How does a binder grip a surface where acidic and basic side chains, exposed backbone and hydrophobic patches lie side by side? Polar groups that give up water need new partners, while hydrophobic ones need a close-fitting cover. A nanobody faces this problem on the DUF1488 domain-containing protein from the Sinorhizobium/Ensifer group.

Target sequence: MTKKLDWIVSAAVRYHGVTFSVPRPGRHDEILRPLYQLNAAAAVNGEEGFLTRTGHFLDRREAKRLAVEAGQFRKSARPETDELYTEDLW

Starting nanobody: QVQLQESGGGLVQPGGSLRLSCAASGDTSRIRSFGWYRQAPGHQRELVAVKRSSGFEIYTESVKGRFTISRDNARKMVYLQMNSLKPEDTAVYYCNALPYYRSGYNPDDYGYWGQGTQVTVSS

Backbone model:
């Protein structure tokens, strides 16, 4: 069987090269809430995105392209944009 | 390029309410969060509230339960509802928008700022 090489597995936030994540079906608020208590600057300024199976961080636009290519994108009530949200996945 | 314009400041008695508005213009498609900051004379600018693109809201401790940040994406508006105002809330309030950046991004860069609106709480 042909297997896809990479796909989205986690919601993630990146700050100064450090990635914080929660696996599906987790959402970004599950990262940001405790992060604010530990490092407020990371919760305020950190980059919301996604983590892939192979360990890469992708911003919402990069992640949207991958999710579509990997067959993970699901049509939802959200207006479709070039950005991926967890509602589009799980 | 994004431009931000605040409004709604003014003089109010302790316990009163104000609603600040921030009109965003230009290309807002690459904005990842909006926020409100304030600066009182002799103090550094401080965080008041931030709304992340995920919908997560951050408030500084002194305003929790009294202030609410909200967005109207269709009208490109950001609001700060301020209830139960105290003299300590007196400051110039600034709207802020943080854009997306990719590799090489310095997350301590601040994006776009408005000119500020004065809020004065005094008896």
């Amino acid at each position: 069987m042909t297997k896809k090489l990479d796909w989205i597995v986690s919601a993630a936030v990146r700050y100064h090269g450090v990635t914080f994540s929660v696996p599906r079906p987790g959402r970004h608020d599950e990262i940001l809430r405790p992060l604010y208590q530990l490092n407020a600057a990371a919760a305020v300024n950190g980059e919301e995105g996604f983590l892939t199976r192979t360990g890469h961080f992708l911003d919402r636009r990069e992640a949207k392209r991958l999710a579509v290519e990997a067959g993970q994108f699901r049509k939802s009530a959200r207006p479709e944009t070039d950005e991926l949200y967890t509602e589009d996945l799980w | 390029q994004v431009q931000l314009q605040e409004s709604g400041g003014g003089l109010v008695q302790p316990g009163g309410s104000l609603r600040l508005s921030c009109a965003a213009s230009g290309d807002t498609s690459r904005i990842r969060s909006f926020g409100w900051y304030r600066q009182a004379p002799g103090h550094q600018r401080e965080l008041v509230a931030v709304k992340r693109s995920s919908g997560f809201e951050i408030y500084t401790e002194s305003v929790k339960g009294r202030f609410t940040i909200s967005r109207d994406n269709a009208r490109k508006m950001v609001y700060l509802q301020m209830n139960s105002l105290k003299p300590e809330d007196t400051a110039v309030y600034y709207c802020n928008a943080l854009p997306y950046y990719r590799s090489g991004y310095n997350p301590d860069d601040y994006g776009y700022w408005g000119q500020g609106t004065q809020v004065t709480v005094s008896s």

Every structure and binding outcome here is computed, and none is measured. Residues are numbered sequentially along each chain, not by an antibody scheme. All swaps are in the binder's loops, CDR1, CDR2 and CDR3, and each design is built on and compared with the best design so far.

What does Y101S do in CDR3, where the binder's Tyr101 only grazes target Glu47?

Result: Predicted affinity is about unchanged, and the starting design stays. Ser101 also grazes Glu47, and neighbouring contacts with target Tyr15 and His16 rearrange. The ring seems to contribute little here.

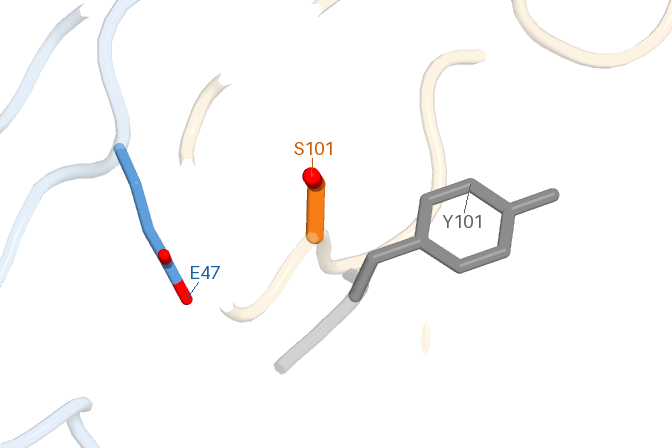
Y101S beside target Glu47, with the old side chain gray, the new one orange and target residues blue. Each close-up shows one of several predicted models, with close polar atoms joined by dashes; the text goes by what most predictions agree on, which may be fewer bonds.

What about S29Q/S54D? Ser29 in CDR1 brushes target Arg61 and Glu83. Ser54 in CDR2 rests against target His28 and hydrogen-bonds to Glu48 through both backbone and side chain.

Result: Predicted affinity falls sharply, and no reliable binding pose emerges. Asp54 may be repelled by target Glu48, although either swap could be responsible.

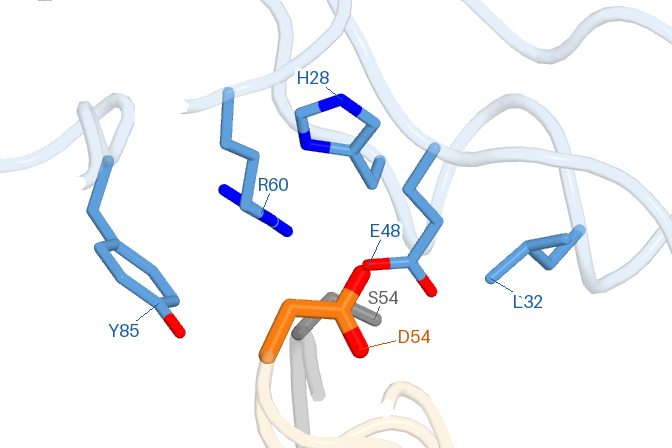
S54D laid onto the earlier pose, near target His28, Glu48 and Arg60.

Ser53 in CDR2 hydrogen-bonds to target Glu48 and Arg60. What happens when S53P replaces it with proline?

Result: Predicted affinity rises, and this becomes the best design so far. Pro53 lies against the same two residues, while binder Val50 gains contact with target Val44, and binder Tyr100 with target Arg61. Proline restricts the backbone, which may favor the loop's bound shape enough to repay the lost hydrogen bonds.

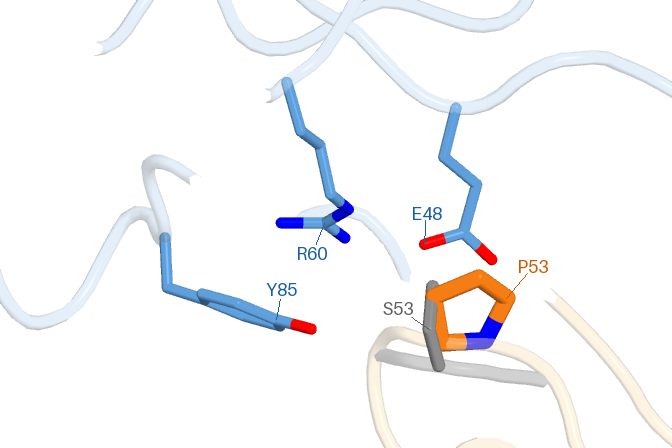
S53P with target Glu48, Arg60 and Tyr85.

How does S54A/D108S fare? Binder Ser54 engages target His28 and Glu48, while Asp108 in CDR3 hydrogen-bonds to target Tyr15, His16 and Asn45.

Result: The design is expected to be a much weaker binder and cannot be placed with confidence. Losing hydrogen bonds in two loops is a plausible cause, but the swaps cannot be separated.

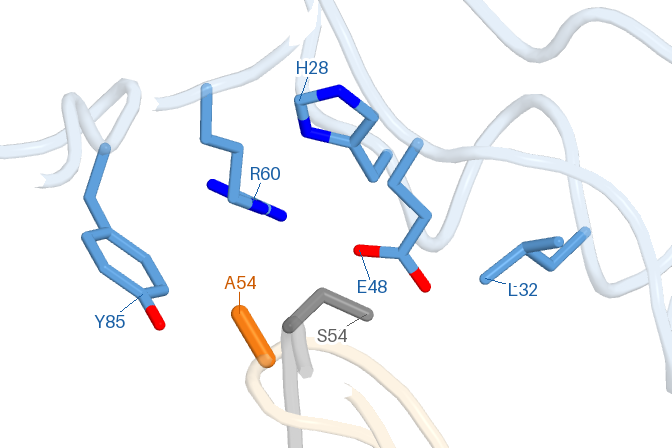
S54A overlaid on the earlier pose, beside target His28 and Glu48.

Arg52 in CDR2 forms a salt bridge with target Glu48, lies against Leu32 and Val44, and hydrogen-bonds to the backbone of Ala43, Val44 and Gly46. What follows from R52N?

Result: Predicted affinity drops steeply, leaving no dependable pose. Short, neutral asparagine probably cannot span the acid and the backbone groups that arginine holds together.

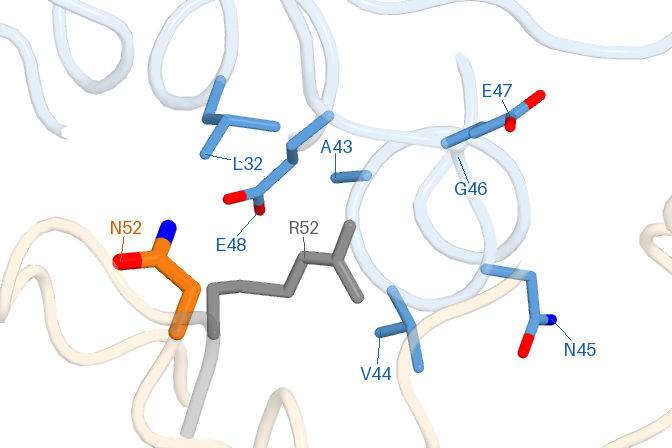
R52N with target Leu32 and the stretch from Ala43 to Glu48.

What does R32K/P53S do? Arg32 in CDR1 hydrogen-bonds to the backbone of target Asn45 and Gly46, and binder Pro53 sits against target Glu48 and Arg60.

Result: A much weaker binder is predicted. Lys32 keeps only the Asn45 bond, Ser53 bonds to Glu48, and binder Arg52 loses its bond to target Val44. Undoing the proline probably explains part of the fall, and lysine's single amine may bridge backbone groups less well than arginine's broad tip.

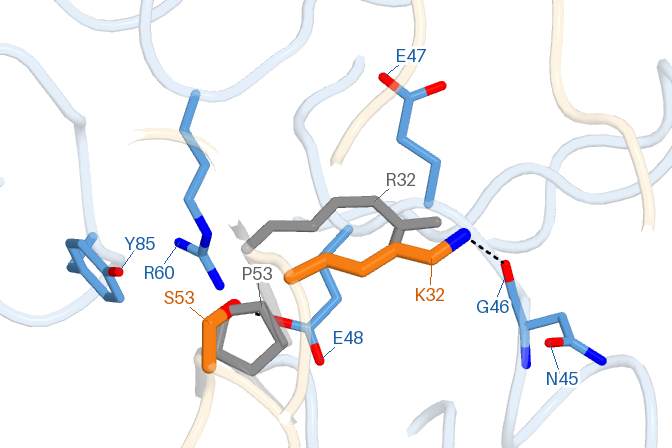
R32K/P53S with target Asn45, Gly46, Glu48 and Arg60.

Suppose R52S/P53R moves the arginine one place along. How does binding respond, given that Arg52 holds target Glu48 and nearby backbone, and Pro53 touches Glu48 and Arg60?

Result: Predicted affinity falls a long way, and the pose is uncertain. An arginine next door apparently cannot stand in for the original pair.

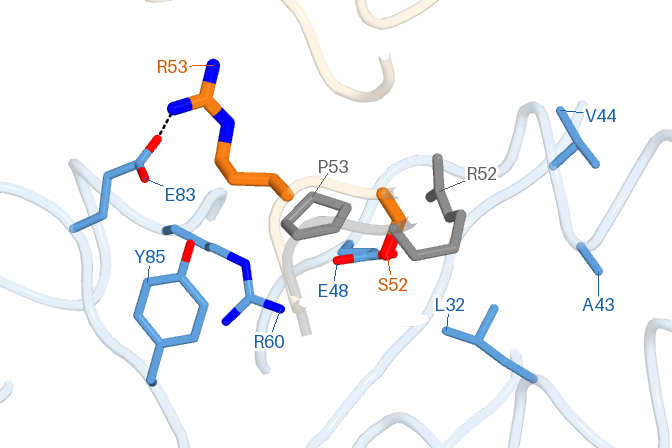
R52S/P53R among target Leu32, Val44, Glu48 and Arg60.

What comes of Y100K/G111A in CDR3? Tyr100 lies against target Asp59, Arg61 and Glu83, hydrogen-bonding to the last, while Gly111 has no lasting target contact.

Result: This design is expected to be a stronger binder, and both swaps are carried forward with Pro53. Lys100 forms a salt bridge with Glu83, though it sits near the like charge of Arg61. Ala111 makes no steady contact, and binder Leu98 now meets target Asn45. The gain could reflect the charge pair, a stiffer loop or both.

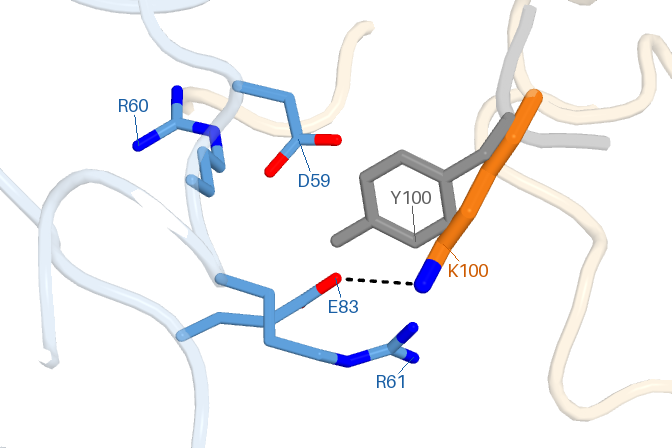
Y100K with target Asp59, Arg60, Arg61 and Glu83.

Binder Pro53 now rests on target Glu48, and binder Tyr101 on target Glu47. What is the effect of P53V/Y101A?

Result: Predicted affinity falls heavily. Neither new residue holds a contact, and the binder loses interactions with target His28, Leu32 and Gly46. Since serine is tolerated at 101 in the starting design, branched Val53 is the likelier culprit, though it is not tested alone.

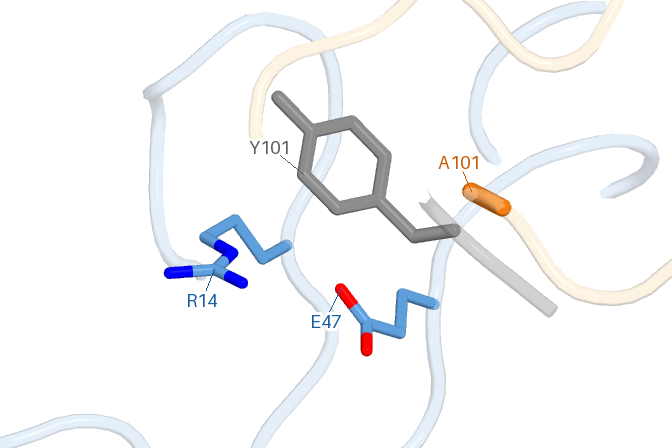
Y101A with target Arg14 and Glu47.

What if S54Q alone lengthens the binder side chain that meets target His28 and Glu48?

Result: Much weaker binding is expected. Gln54 finds no steady partner and the pose shifts, with binder Arg52 gaining a salt bridge to target Asp29 but losing Leu32 and Ala43. Glutamine can form hydrogen bonds, so serine's size and geometry probably matter too.

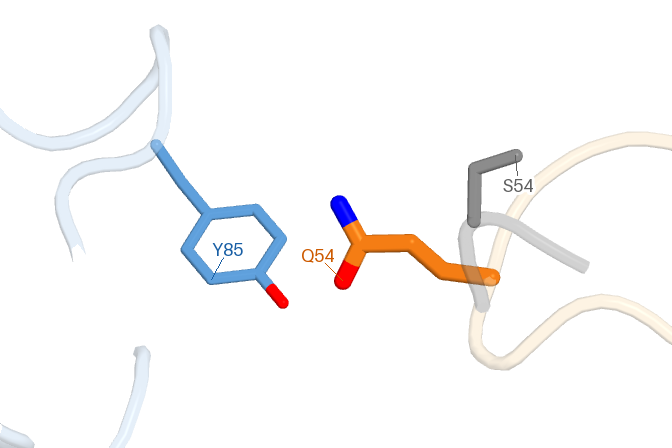
S54Q near target Tyr85, with the old binder laid onto the new pose.

Binder Pro53 and Ser54 both touch target Glu48. How does P53D/S54I compare?

Result: Predicted affinity is far lower, with no trustworthy pose. Aspartate would bring negative charge toward Glu48, and isoleucine would replace a hydroxyl with bulk, so either could be at fault.

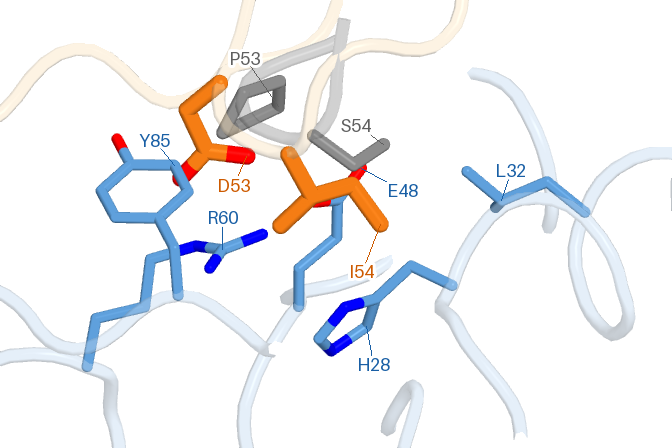
P53D/S54I placed on the earlier pose, near target His28, Glu48 and Arg60.

Further along CDR2, Phe56 covers target Asp29, Leu32 and Arg33, while Tyr59 skims target Tyr36. What happens with F56A/Y59S?

Result: The design is expected to bind far more weakly. Ala56 reaches only Asp29, Ser59 still skims Tyr36, and binder Ile58 loses target Val44. Uncovering the target helix seems the main cost, although the swaps are not separated.

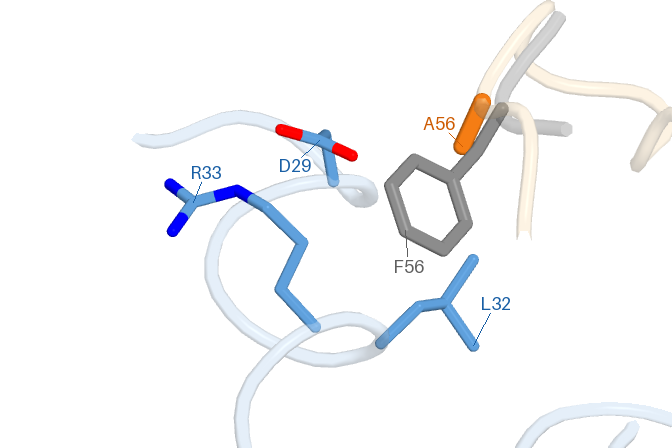
F56A with target Asp29, Leu32 and Arg33.

What does P53K do, putting a positive charge where the binder's proline leans on target Glu48?

Result: Predicted affinity falls sharply. Lys53 pairs with target Glu83 instead, and binder Lys100 gains a salt bridge with target Asp59. However, binder Ser54 loses target His28 and its backbone bond to Glu48. New salt bridges apparently do not make up for unseating this loop.

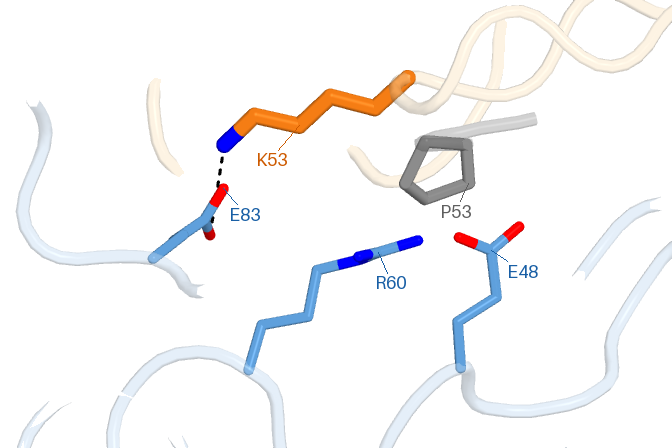
P53K with target Glu48, Arg60 and Glu83.

And P53A/K100Y? Binder Pro53 contacts target Glu48, while Lys100 pairs with target Glu83 close to Arg61.

Result: Predicted affinity holds about level, so the best design so far stays. Ala53 lightly touches target Glu48, Arg60 and Tyr85, and Tyr100 regains Asp59, Arg61 and the hydrogen bond to Glu83. Compact alanine seems acceptable in this combination, and lysine may not be the source of the earlier gain, although opposing effects could cancel.

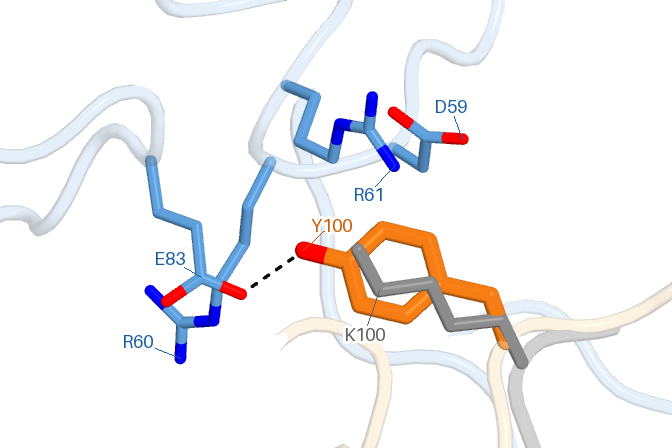
K100Y with target Asp59, Arg61 and Glu83.

Ile58 in CDR2 nestles against target Tyr36, Ala43 and Val44. How does I58K fare?

Result: A far weaker binder is expected. Lys58 keeps only Tyr36, and binder Phe56 loses target Asp29. A flexible, charged side chain is probably a poor cover for this hydrophobic patch.

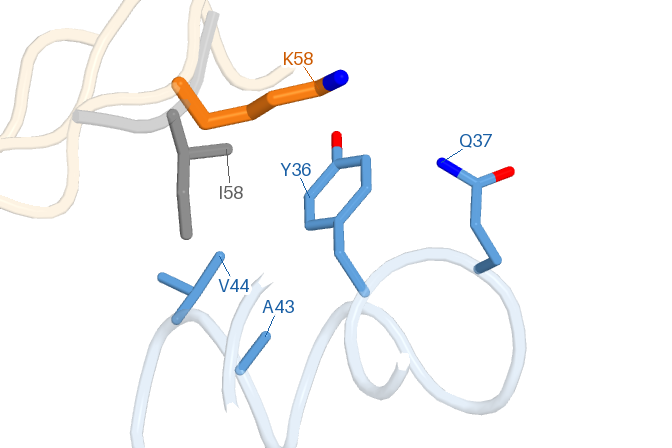
I58K with target Tyr36, Gln37, Ala43 and Val44.

What happens when R52H puts a ring in place of the binder arginine that contacts target Leu32, Glu48 and the backbone between Ala43 and Gly46?

Result: Predicted affinity plunges, and no convincing pose is found. Histidine is shorter and mostly neutral, so it likely supplies neither the reach nor the charge.

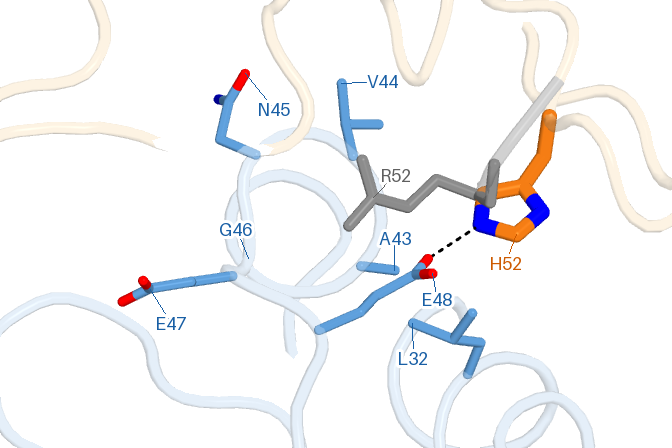
R52H with target Leu32, Ala43, Val44, Gly46 and Glu48.

How about R52H/S54Y, which changes both that arginine and the binder serine touching target His28 and Glu48?

Result: Again the design is expected to be a much weaker binder, with its position unresolved. R52H is enough for such a fall, so we learn only that tyrosine does not rescue it.

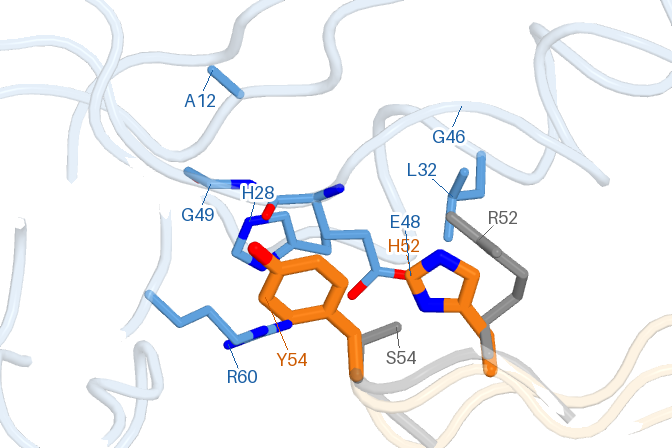
R52H/S54Y laid onto the earlier pose, among target His28, Leu32 and Glu48.

What follows from S54I/Y59H, given binder Ser54's bonds to target Glu48 and Tyr59's faint contact with target Tyr36?

Result: Predicted affinity falls steeply, without a credible pose. Isoleucine's bulk and missing hydroxyl are the likelier cause, in keeping with the other designs that replace Ser54, but His59 may contribute.

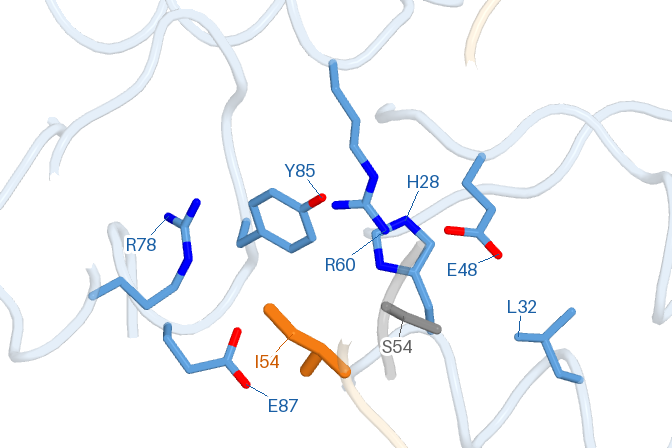
S54I with target His28, Glu48, Arg60 and Tyr85.

What does R52T do, setting a small hydroxyl-bearing residue where binder Arg52 spans target Leu32, Glu48 and the nearby backbone?

Result: Predicted affinity falls, though less severely than with asparagine or histidine. Thr52 touches Leu32 and hydrogen-bonds to Glu48, which may soften the loss, but the salt bridge and arginine's backbone bonds are gone.

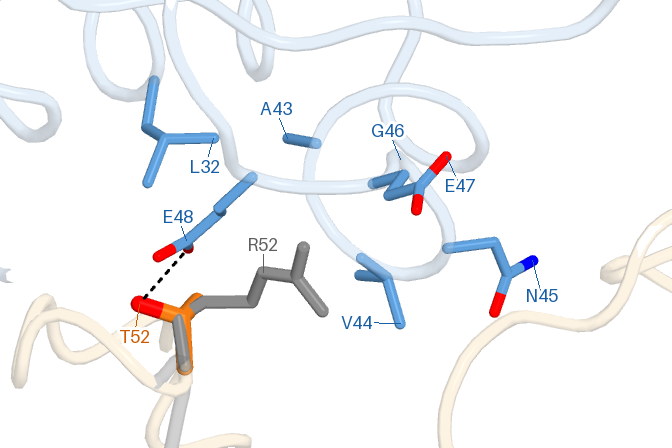
R52T with target Leu32 and Ala43 through Glu48.

The best design overall carries S53P/Y100K/G111A. It is expected to be a much stronger binder than the starting nanobody, and its interface is modelled with confidence.

Final sequence: QVQLQESGGGLVQPGGSLRLSCAASGDTSRIRSFGWYRQAPGHQRELVAVKRPSGFEIYTESVKGRFTISRDNARKMVYLQMNSLKPEDTAVYYCNALPKYRSGYNPDDYAYWGQGTQVTVSS

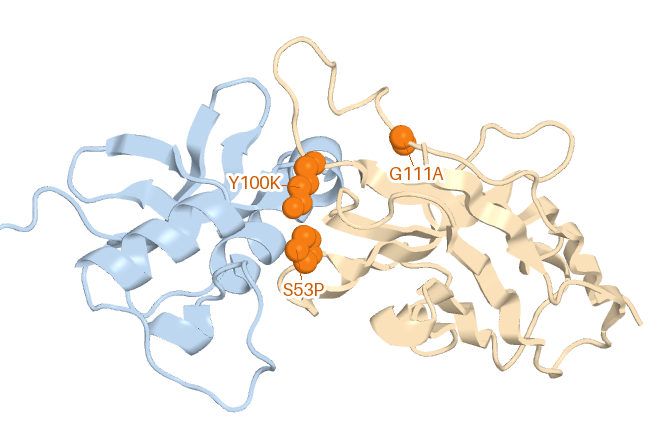
The final complex, with the target pale blue, the binder pale orange and the side chains changed by S53P/Y100K/G111A as orange spheres.

What, then, does this target want? The predictions favor a binder centred on CDR2. Arg52 supplies the length and charge to join target Glu48 to the neighbouring backbone, and Ser54 offers a small hydroxyl to the same acid. Between them, proline is favored at 53, with alanine tolerated in one combination. Aromatic Phe56 covers the target helix around Leu32, and hydrophobic Ile58 covers target Tyr36, Ala43 and Val44.

Around this core, the predictions support keeping binder Arg32 against the target backbone and, less certainly, Asp108 against target Tyr15 and His16, though neither is swapped alone. Binder position 100 can meet target Glu83 with lysine or tyrosine, and the separate value of Ala111 is unknown. The changes to avoid are shortening Arg52, putting bulk or charge at 53 or 54, and stripping the hydrophobic cover from 56 or 58.